How an antibody is fitted to a pair of neighbouring phenylalanines, trial by trial

Two phenylalanines stand side by side on a helix of this target, with an arginine right after them. A greasy, aromatic patch next to a positive charge asks a lot of a binder: it needs oily side chains and well-placed polar ones close together. The target is a putative signal transducing protein from Bacteria, and the sequence shown may be only one domain of it. The binder is an antibody Fv, a VH paired with a VL. Every structure and every ranking here is a computer prediction, and no experiment stands behind any of them.

Target sequence: MEKNWIKIFETGDFFRAEMIRQALAEHEIDAVIINKQDSIVHMGPVELFTHENEAAAAQQVIEEMTEEI
Starting design: VH: EVQLVESGAEVKKPGASVKVSCKASGYTSTYALNHWVRQAPGQRLEWMGWIYPSDGDTKYSQKFQDRVTITRDTSASTAYMELSSLRSEDTAIYYCARWELEINPKKKRGKNKIITYWGQGTLVTVSS VL: QSALTQPASVSGSPGQSITISCTGTSSDIGSSVFLSWFQQHPGKAPKLMLYDVSKRASGVSSRFSGSKSGNTASLTISGLQAEDEADYYCSSLRVFKGLVFGGGTKLTVL

Computed backbone of the complex, before any changes:
Amino acid sequence: MEKNWIKIFETGDFFRAEMIRQALAEHEIDAVIINKQDSIVHMGPVELFTHENEAAAAQQVIEEMTEEI
Amino acid sequence: EVQLVESGAEVKKPGASVKVSCKASGYTSTYALNHWVRQAPGQRLEWMGWIYPSDGDTKYSQKFQDRVTITRDTSASTAYMELSSLRSEDTAIYYCARWELEINPKKKRGKNKIITYWGQGTLVTVSS
Amino acid sequence: QSALTQPASVSGSPGQSITISCTGTSSDIGSSVFLSWFQQHPGKAPKLMLYDVSKRASGVSSRFSGSKSGNTASLTISGLQAEDEADYYCSSLRVFKGLVFGGGTKLTVL
Repeated sequence: MEKNWIKIFETGDFFRAEMIRQALAEHEIDAVIINKQDSIVHMGPVELFTHENEAAAAQQVIEEMTEEI
Repeated sequence: EVQLVESGAEVKKPGASVKVSCKASGYTSTYALNHWVRQAPGQRLEWMGWIYPSDGDTKYSQKFQDRVTITRDTSASTAYMELSSLRSEDTAIYYCARWELEINPKKKRGKNKIITYWGQGTLVTVSS
Repeated sequence: QSALTQPASVSGSPGQSITISCTGTSSDIGSSVFLSWFQQHPGKAPKLMLYDVSKRASGVSSRFSGSKSGNTASLTISGLQAEDEADYYCSSLRVFKGLVFGGGTKLTVL
């Protein structure tokens, strides 16, 4: 795990993780995907990390994406 | 090249259920999202729901959530949509659509290329 | 569920440019969504024309362009040709909330 990076989201699907990463990039937040899925059966976690200084902002963006407004 | 082939047309009575299949052939990406979209004669496209093929997670349109079930069989590269309690207004063409992300290794920011594939459509007729 | 608002019809002459609008809420058109345009000829499945607001799908003519300002997205077709006569739909893919289509716009080339 890279220093000063924390996990902010976890999903079973790479498409969802990549779309969240792209949405964070639109908010000027860099994120890294660590794909721990088995390459044959595509099972396992897909984890999204941001720098610790951006984690709160990233979590707020994700929260807003999930809110029913 | 990916092709989506849907099951054949169906004629149903009110109150019945229908299950439409959508088989992907050719090389498919693991970065995909499968949708079901319907279109009644002369009407607009209506999104019914999606499924992520890798983990089976679904989201349904509020209009259809009580009657639609979307599933998949990853070993057969096939998605399914089942609509229950059919009414005459459910007469429509039912499309499966597959959105794939093409990852560009040169891009570190921004959005990846989206490729869409559509089935040929399945006509479901609900007789009165 | 909200729908994106499009004009019901637009017309133009061969060689002209036309613009089709697509208006929604900030949550439907905002920066955390993926906006696309589809073309549909009668009896055919939709075809992706633009994605991510302004990016052309593979094989789509440079006559098709897209933009967004505030809560309105626009599809512009320059150099209108007879084959452009079709229905056009905008769509917004929201990662956690689903997909929404606009009501569609019938383009007539006179």

Residues are numbered sequentially along each chain shown. The two phenylalanines are F14 and F15, and the arginine is R16. M19, Q22, E26 and H27 follow along the target's helices, and I62, M65 and T66 lie on another helical stretch. In the starting model, VH Y31, L33 and L101 cover the phenylalanines, VH D55 and D57 form salt bridges with R16, and VL F34 and F96 pack against the oily residues beyond. Each trial below changes the working design, meaning the best one so far.

Q: Trial 1 combines VH W99S in CDR-H3 with VL D28Y/S31V in CDR-L1. One large aromatic goes, another arrives, and a small polar residue turns oily. What happens?

A: The variant outperforms the starting design in silico and becomes the working design. VL V31 now packs on target H27, where S31 only grazed E26 and H27. VH S99 skims F15 much as W99 did, and VL Y28 has no lasting contact. Elsewhere VH Y31 reaches F15 and L101 reaches F14, while VH K108 and R109 lose their polar links to R21 and E28. The gain belongs to the trio, since nothing separates its members.

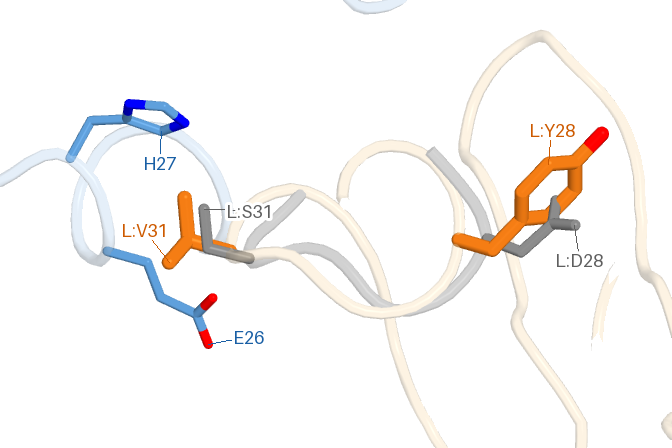
VL S31V and D28Y near target residues E26 and H27, with the old side chains in gray, the new ones in orange and the target's residues in blue. Only one of the repeated predictions is pictured each time, with dashes for its possible hydrogen bonds; the description keeps to bonds found in a majority of the models.

Q: Trial 2 tests VH Y31G/L33G in CDR-H1 with S99L in CDR-H3. Two large side chains shrink to nothing and a small one grows. Does the trade pay?

A: It underperforms in silico by a wide margin, so the working design stays. Y31 had packed on F14 and F15, and L33 had lightly touched F15 and M19. The variant has no reliable modelled pose, so its new contacts can't be read. A likely reason is that glycine offers no side chain to cover the phenylalanines.

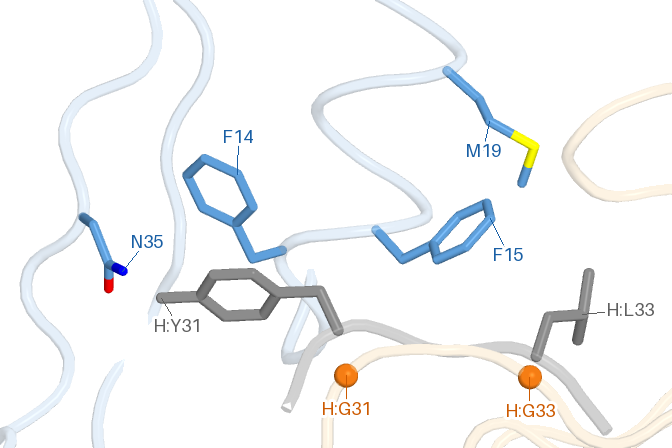
VH Y31G and L33G laid onto the earlier design's pose, with target residues F14, F15, M19 and N35.

Q: Trial 3 pairs VH G110S in CDR-H3 with VL F34Y in CDR-L1. Each change adds a hydroxyl. Is that harmless?

A: Predicted affinity is far lower, and the working design is kept. G110 had made a backbone H-bond to R21, while F34 had packed on M19 and Q22. No dependable pose is available for the variant. The tyrosine's added polarity may suit M19 poorly, but the two mutations can't be told apart.

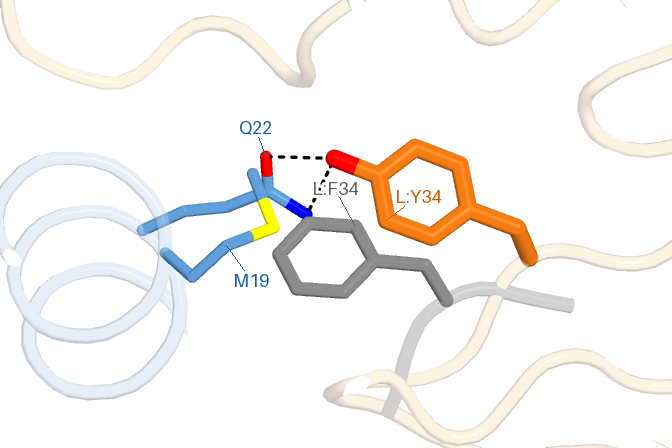
VL F34Y beside target residues M19 and Q22.

Q: Trial 4 keeps to CDR-L1 with VL V31S/F34D. An oily residue becomes polar and an aromatic becomes an acid. How does the design respond?

A: It comes out far behind in the prediction, and nothing is carried forward. V31 had packed on H27 and F34 on M19 and Q22, and the model gives no clear replacement for either contact. A charged aspartate is probably a poor partner for the oily M19.

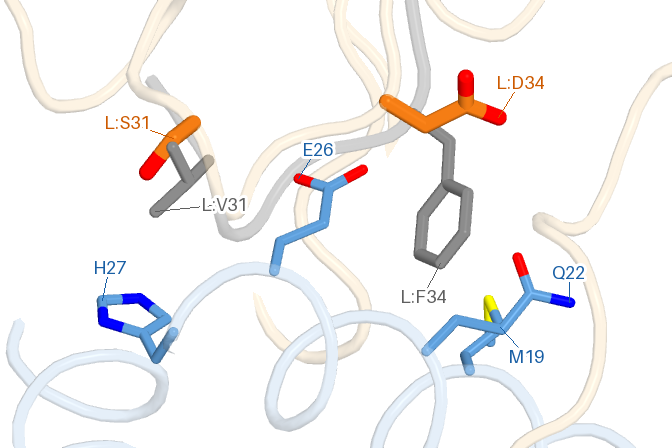
VL V31S and F34D laid onto the earlier design's pose, with target residues M19, Q22, E26 and H27.

Q: Trial 5 puts two mutations in CDR-H3, VH S99T/G110L. Both side chains get bigger. Does extra bulk help?

A: Far from it: the variant is ranked well below the working design, which remains in place. T99 does pack on F15, where S99 only brushed it. L110, however, merely skims R21, and the backbone H-bond that G110 made there is gone. VH N112 also loses its backbone H-bond to Q22. Perhaps leucine's bulk disturbs this stretch of the loop.

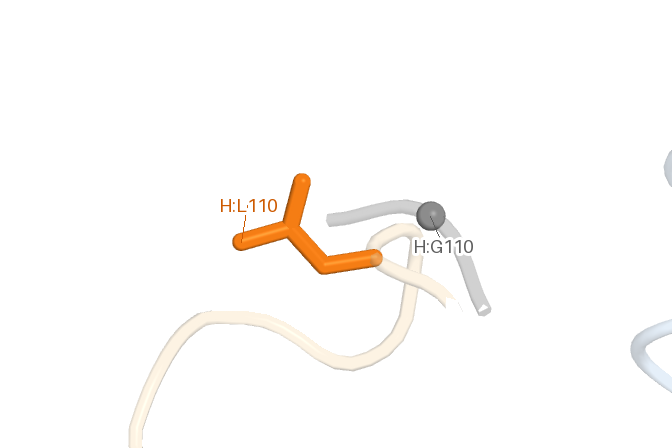
VH G110L, with no target residue close enough to be drawn.

Q: Trial 6 spans three loops: VH S54G in CDR-H2, VH S99V in CDR-H3 and VL F34L in CDR-L1. Can smaller or simpler side chains do the same work?

A: In silico the trio underperforms heavily, so the working design holds. G54 still bonds to D13, now through its backbone instead of a side chain. V99 packs on F15, which is more contact than S99 had. L34 keeps M19 but gives up Q22, and VH Y31 and I114 both lose F15. The loss of F34's flat aromatic ring may be part of the cost.

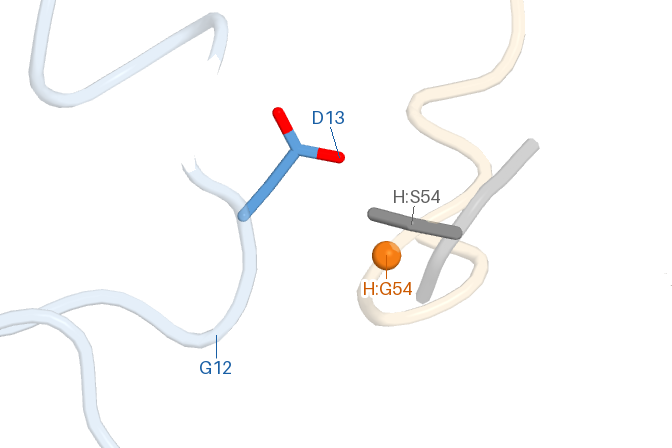
VH S54G near target residues G12 and D13.

Q: Trial 7 joins VH L33N in CDR-H1 to VL D52V in CDR-L2. An oily residue turns polar while an acid turns oily. Which way does the ranking go?

A: Down, and by a lot; the working design is unchanged. L33 had lightly touched F15 and M19. D52 had sat near E26, a pairing of like charges that one might expect to be worth removing. With no trustworthy pose for the variant, the contacts can't show which mutation does the harm, though polar asparagine is an unlikely match for F15.

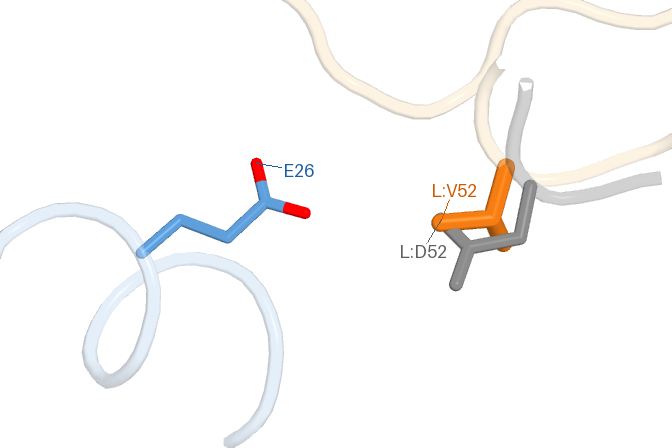
VL D52V laid onto the earlier design's pose, with target residue E26.

Q: Trial 8 alters CDR-L3 with VL V95W/K97G. One side chain becomes very large and the other disappears. Do they balance out?

A: The pair comes out far behind in the prediction, and the working design carries on. V95 had packed on M19, I20 and M65, whereas W95 packs on R16 and T66 instead. K97 had packed on T66 and E67 and used its side chain to H-bond to the backbone of E67; G97 has no lasting contact. VL F96 also loses F9. Glycine, lacking a side chain, can't replace lysine's bond.

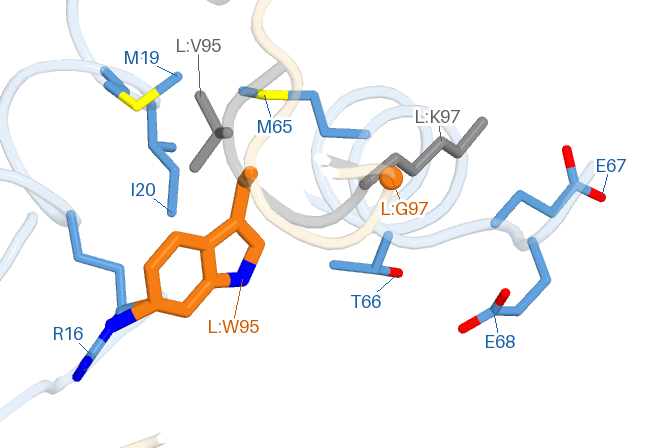
VL V95W and K97G among target residues R16, M19, I20, M65, T66, E67 and E68.

Q: Trial 9 combines VH S99P in CDR-H3 with VL F96L in CDR-L3. A rigid residue enters one loop and an aromatic leaves the other. Better or worse?

A: Much worse in the prediction, so neither mutation is kept. F96 had packed on F9, I20, M65 and T66, a broad contact, while S99 had only grazed F15. The variant's pose is too uncertain to read. Leucine is oily too, but it lacks the ring, which may matter against so wide a surface.

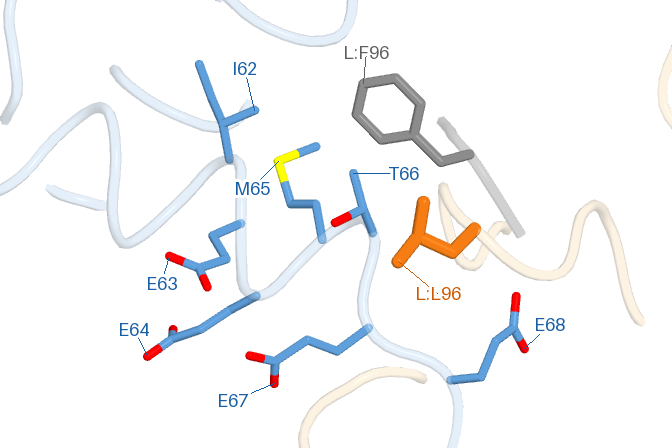
VL F96L laid onto the earlier design's pose, with target residues I62, E63, E64, M65, T66, E67 and E68.

Q: Trial 10 stays in VL with V31T in CDR-L1 and F96E in CDR-L3. Could an acid make use of the nearby arginine?

A: It does, yet predicted affinity is lower and the working design stays. E96 forms a salt bridge with R16 and still packs on M65 and T66, but F9 and I20 are lost. T31 drops its packing on H27, and VH D55 loses its own salt bridge with R16. A charge is probably a poor substitute for an oily ring at this spot.

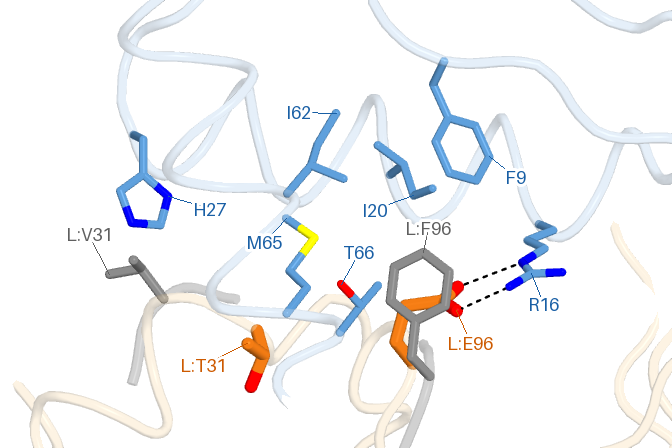
VL F96E and V31T among target residues F9, R16, I20, H27, I62, M65 and T66.

Q: Trial 11 uses VH L101N in CDR-H3 with VL V31I/S32N in CDR-L1. One oily side chain turns polar, one grows slightly, and a serine becomes an asparagine. What is the result?

A: The variant falls far behind the working design, which is retained. L101 had packed on F14, F15 and E18; V31 had packed on H27; S32 had H-bonded to H27 and packed on M65. None of these can be followed, as the variant's pose isn't reliable. Polar asparagine facing two phenylalanines is a plausible weakness, but not an isolated one.

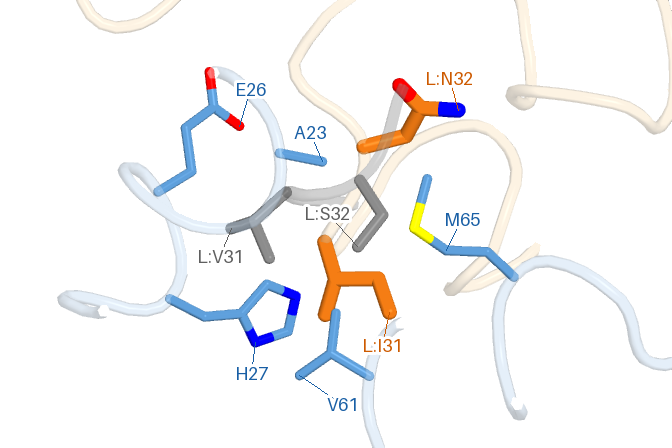
VL S32N and V31I laid onto the earlier design's pose, with target residues A23, E26, H27, V61 and M65.

Q: Trial 12 is all VH: Y31F in CDR-H1 with S99G/E100Y in CDR-H3. The first removes only a hydroxyl. Is the set mild?

A: Not by the prediction, which places it far below the working design. Y31 had packed on F14 and F15, while S99 and E100 had each just brushed F15. The model offers no firm pose for the variant, and the earlier contacts don't explain so large a drop.

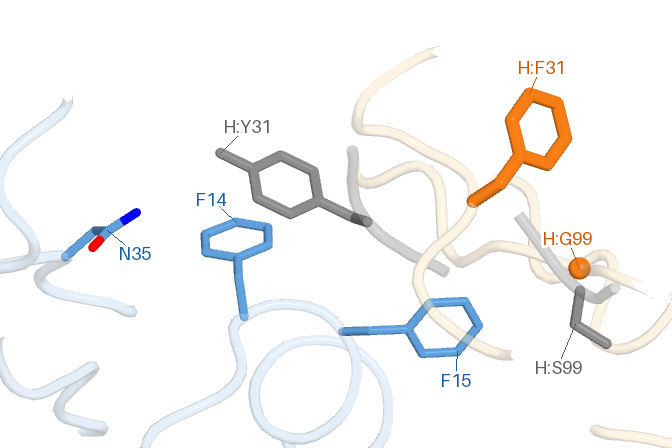
VH Y31F and S99G laid onto the earlier design's pose, with target residues F14, F15 and N35.

Q: Trial 13 makes two modest changes in CDR-H3, VH E100N/I114V. Does the design tolerate them?

A: It underperforms in silico, though less severely than many variants, and the working design stays. N100 skims F15 just as E100 did. V114 packs on F15 and adds M19, so the mutated positions look no poorer. The losses lie around them: VH Y31 lets go of F15, and both VH Y52 and VL L93 let go of M19. Why these shift is not clear from the contacts.

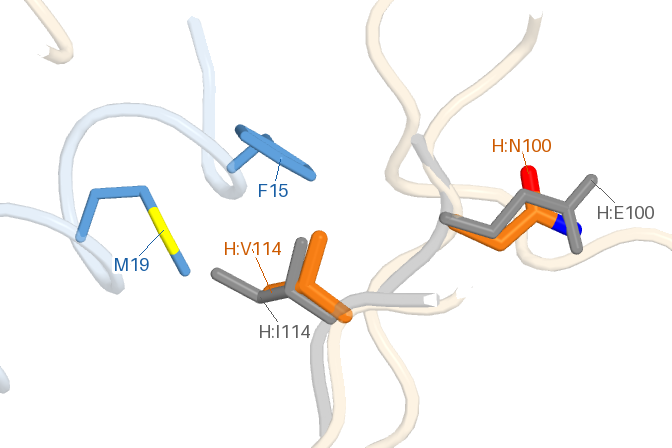
VH I114V and E100N near target residues F15 and M19.

Q: Trial 14 tries VH Y52W in CDR-H2 with N112F in CDR-H3. One aromatic replaces another, and a polar residue becomes aromatic. What changes?

A: Hardly anything: the prediction ranks it level with the working design, which is not replaced. W52 keeps D13 and R16 and exchanges M19 for F15. F112 gives up the H-bond to E18 but gains packing on F14, and its backbone H-bond to Q22 remains. These gains and losses may roughly cancel.

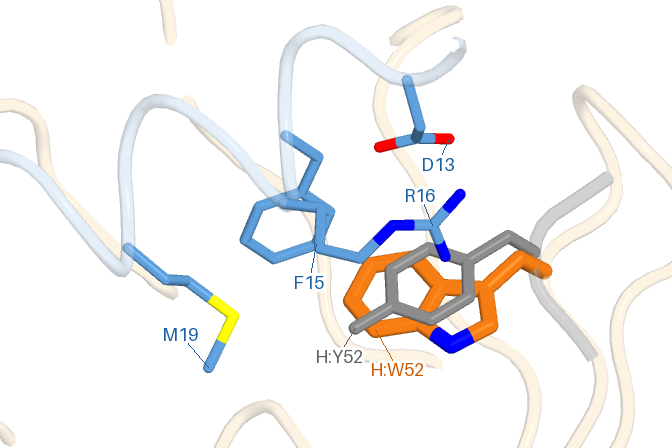
VH Y52W among target residues D13, F15, R16 and M19.

Q: Trial 15 returns to CDR-L1 with VL S32L/V33I. Both positions become oilier. Is a polar contact worth giving up?

A: Here the variant comes out ahead in the prediction and becomes the new working design. S32's H-bond to H27 and packing on M65 disappear, and L32 has no lasting contact of its own. I33, however, packs on A23 and E26, which V33 did not reach. VL Y28 now packs on E68, K68 forms a salt bridge with E26, and D52 no longer crowds that same acid. V31 loses H27. Isoleucine's extra oily surface may help, but the pair shares the credit.

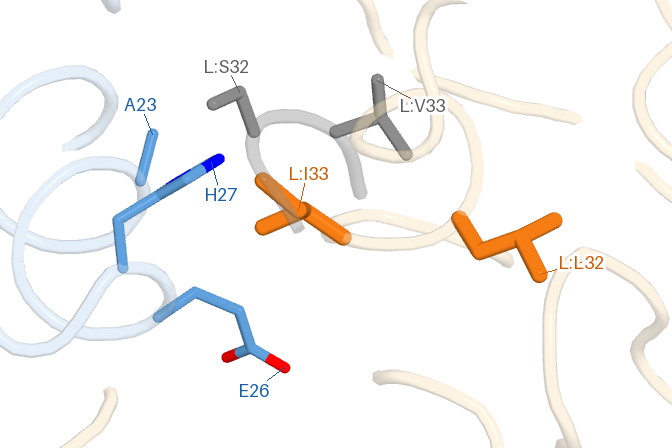
VL S32L and V33I, with the old binder laid onto the new pose, near target residues A23, E26 and H27.

Q: Trial 16 tests VH Y52K in CDR-H2 with S99W in CDR-H3. Could a positive charge exploit the target's D13?

A: K52 does form a salt bridge with D13, but predicted affinity is far lower and the working design remains. The packing of Y52 on R16 is lost, as is the H-bond from VH S54 to D13. VH L101 loses F14 and I114 loses F15, while W99 only grazes F15, as S99 did. Lysine may be unwelcome beside R16, since both are positive.

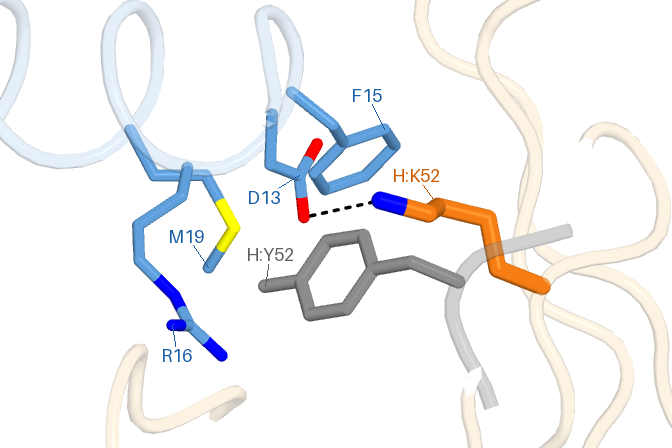
VH Y52K among target residues D13, F15, R16 and M19.

Q: Trial 17 joins VH G110Y in CDR-H3 to VL F96Y/K97R in CDR-L3. Each of the VL changes keeps the general character of its side chain. Is that enough?

A: The variant ranks below the working design, so nothing is adopted. Y110 loses the backbone H-bond to R21 and only skims that residue. Y96 packs on T66 alone, where F96 also covered F9, I20, I62 and M65. R97 packs on I69 but loses K97's H-bond to the backbone of E68. The hydroxyl on Y96 probably sits poorly in such oily surroundings.

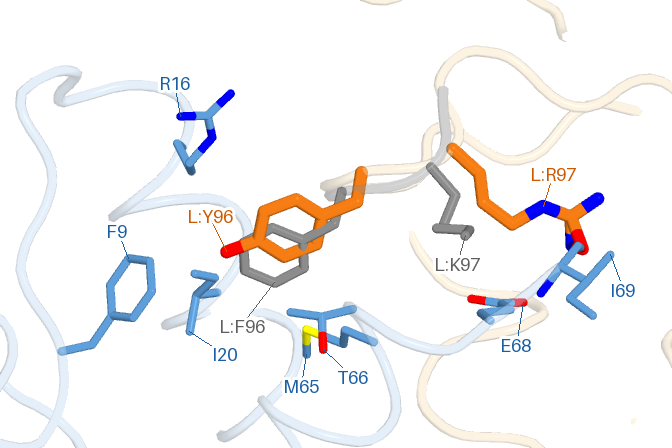
VL F96Y and K97R among target residues F9, R16, I20, M65, T66, E68 and I69.

The best design overall is therefore the one from trial 15. It carries VH W99S and VL D28Y/S31V/S32L/V33I, and it is predicted to be far better than the start, with moderate confidence in its interface.

Final design: VH: EVQLVESGAEVKKPGASVKVSCKASGYTSTYALNHWVRQAPGQRLEWMGWIYPSDGDTKYSQKFQDRVTITRDTSASTAYMELSSLRSEDTAIYYCARSELEINPKKKRGKNKIITYWGQGTLVTVSS VL: QSALTQPASVSGSPGQSITISCTGTSSYIGVLIFLSWFQQHPGKAPKLMLYDVSKRASGVSSRFSGSKSGNTASLTISGLQAEDEADYYCSSLRVFKGLVFGGGTKLTVL

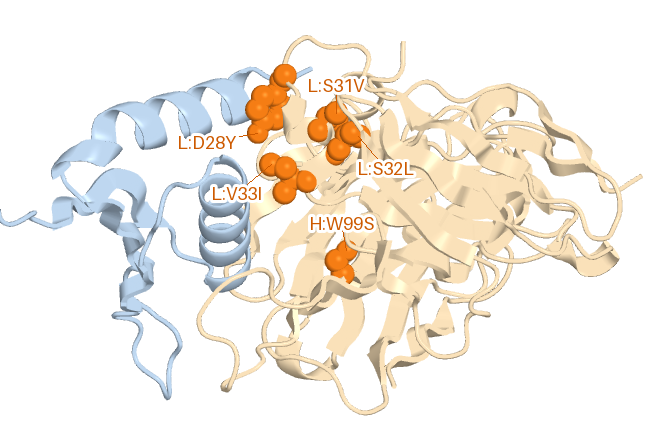
The whole final complex, with the target in pale blue, the binder in pale orange and the side chains that differ from the start as orange spheres.

What does this target want from a binder? Over F14 and F15, the predictions favor oily and aromatic VH side chains: Y31, L33, L101 and I114. Every replacement tried at these positions ranked lower, though always alongside other mutations. At VH 52 an aromatic seems right, since tryptophan held level in its pair and lysine fell far behind in its own.

VH 99 is best left small. Leucine, threonine, valine, proline, tryptophan and glycine all arrived in losing sets, even when they touched F15 more. VH G110 also looks worth keeping, because serine, leucine and tyrosine each came with a lower ranking, and its backbone H-bond to R21 was lost wherever the pose could be read.

On the VL side, F34 and F96 call for a plain phenylalanine against M19 and the oily surface around F9, I20, I62 and M65. Added hydroxyls, acids and leucine all did worse there, again in company. V95 and K97 are favored as they are, with K97 reaching the backbone of E68. Oily residues at VL 32 and 33 are favored as a pair.

Charges help at the edges: in the final model VH D57 pairs with R16, VH K111 and VL K68 with E26, and VL R94 with E68. None of these four was mutated, so their value is inferred from the model alone. The main thing to avoid is giving up oily contact for a new salt bridge, as the variants with VL F96E and VH Y52K did.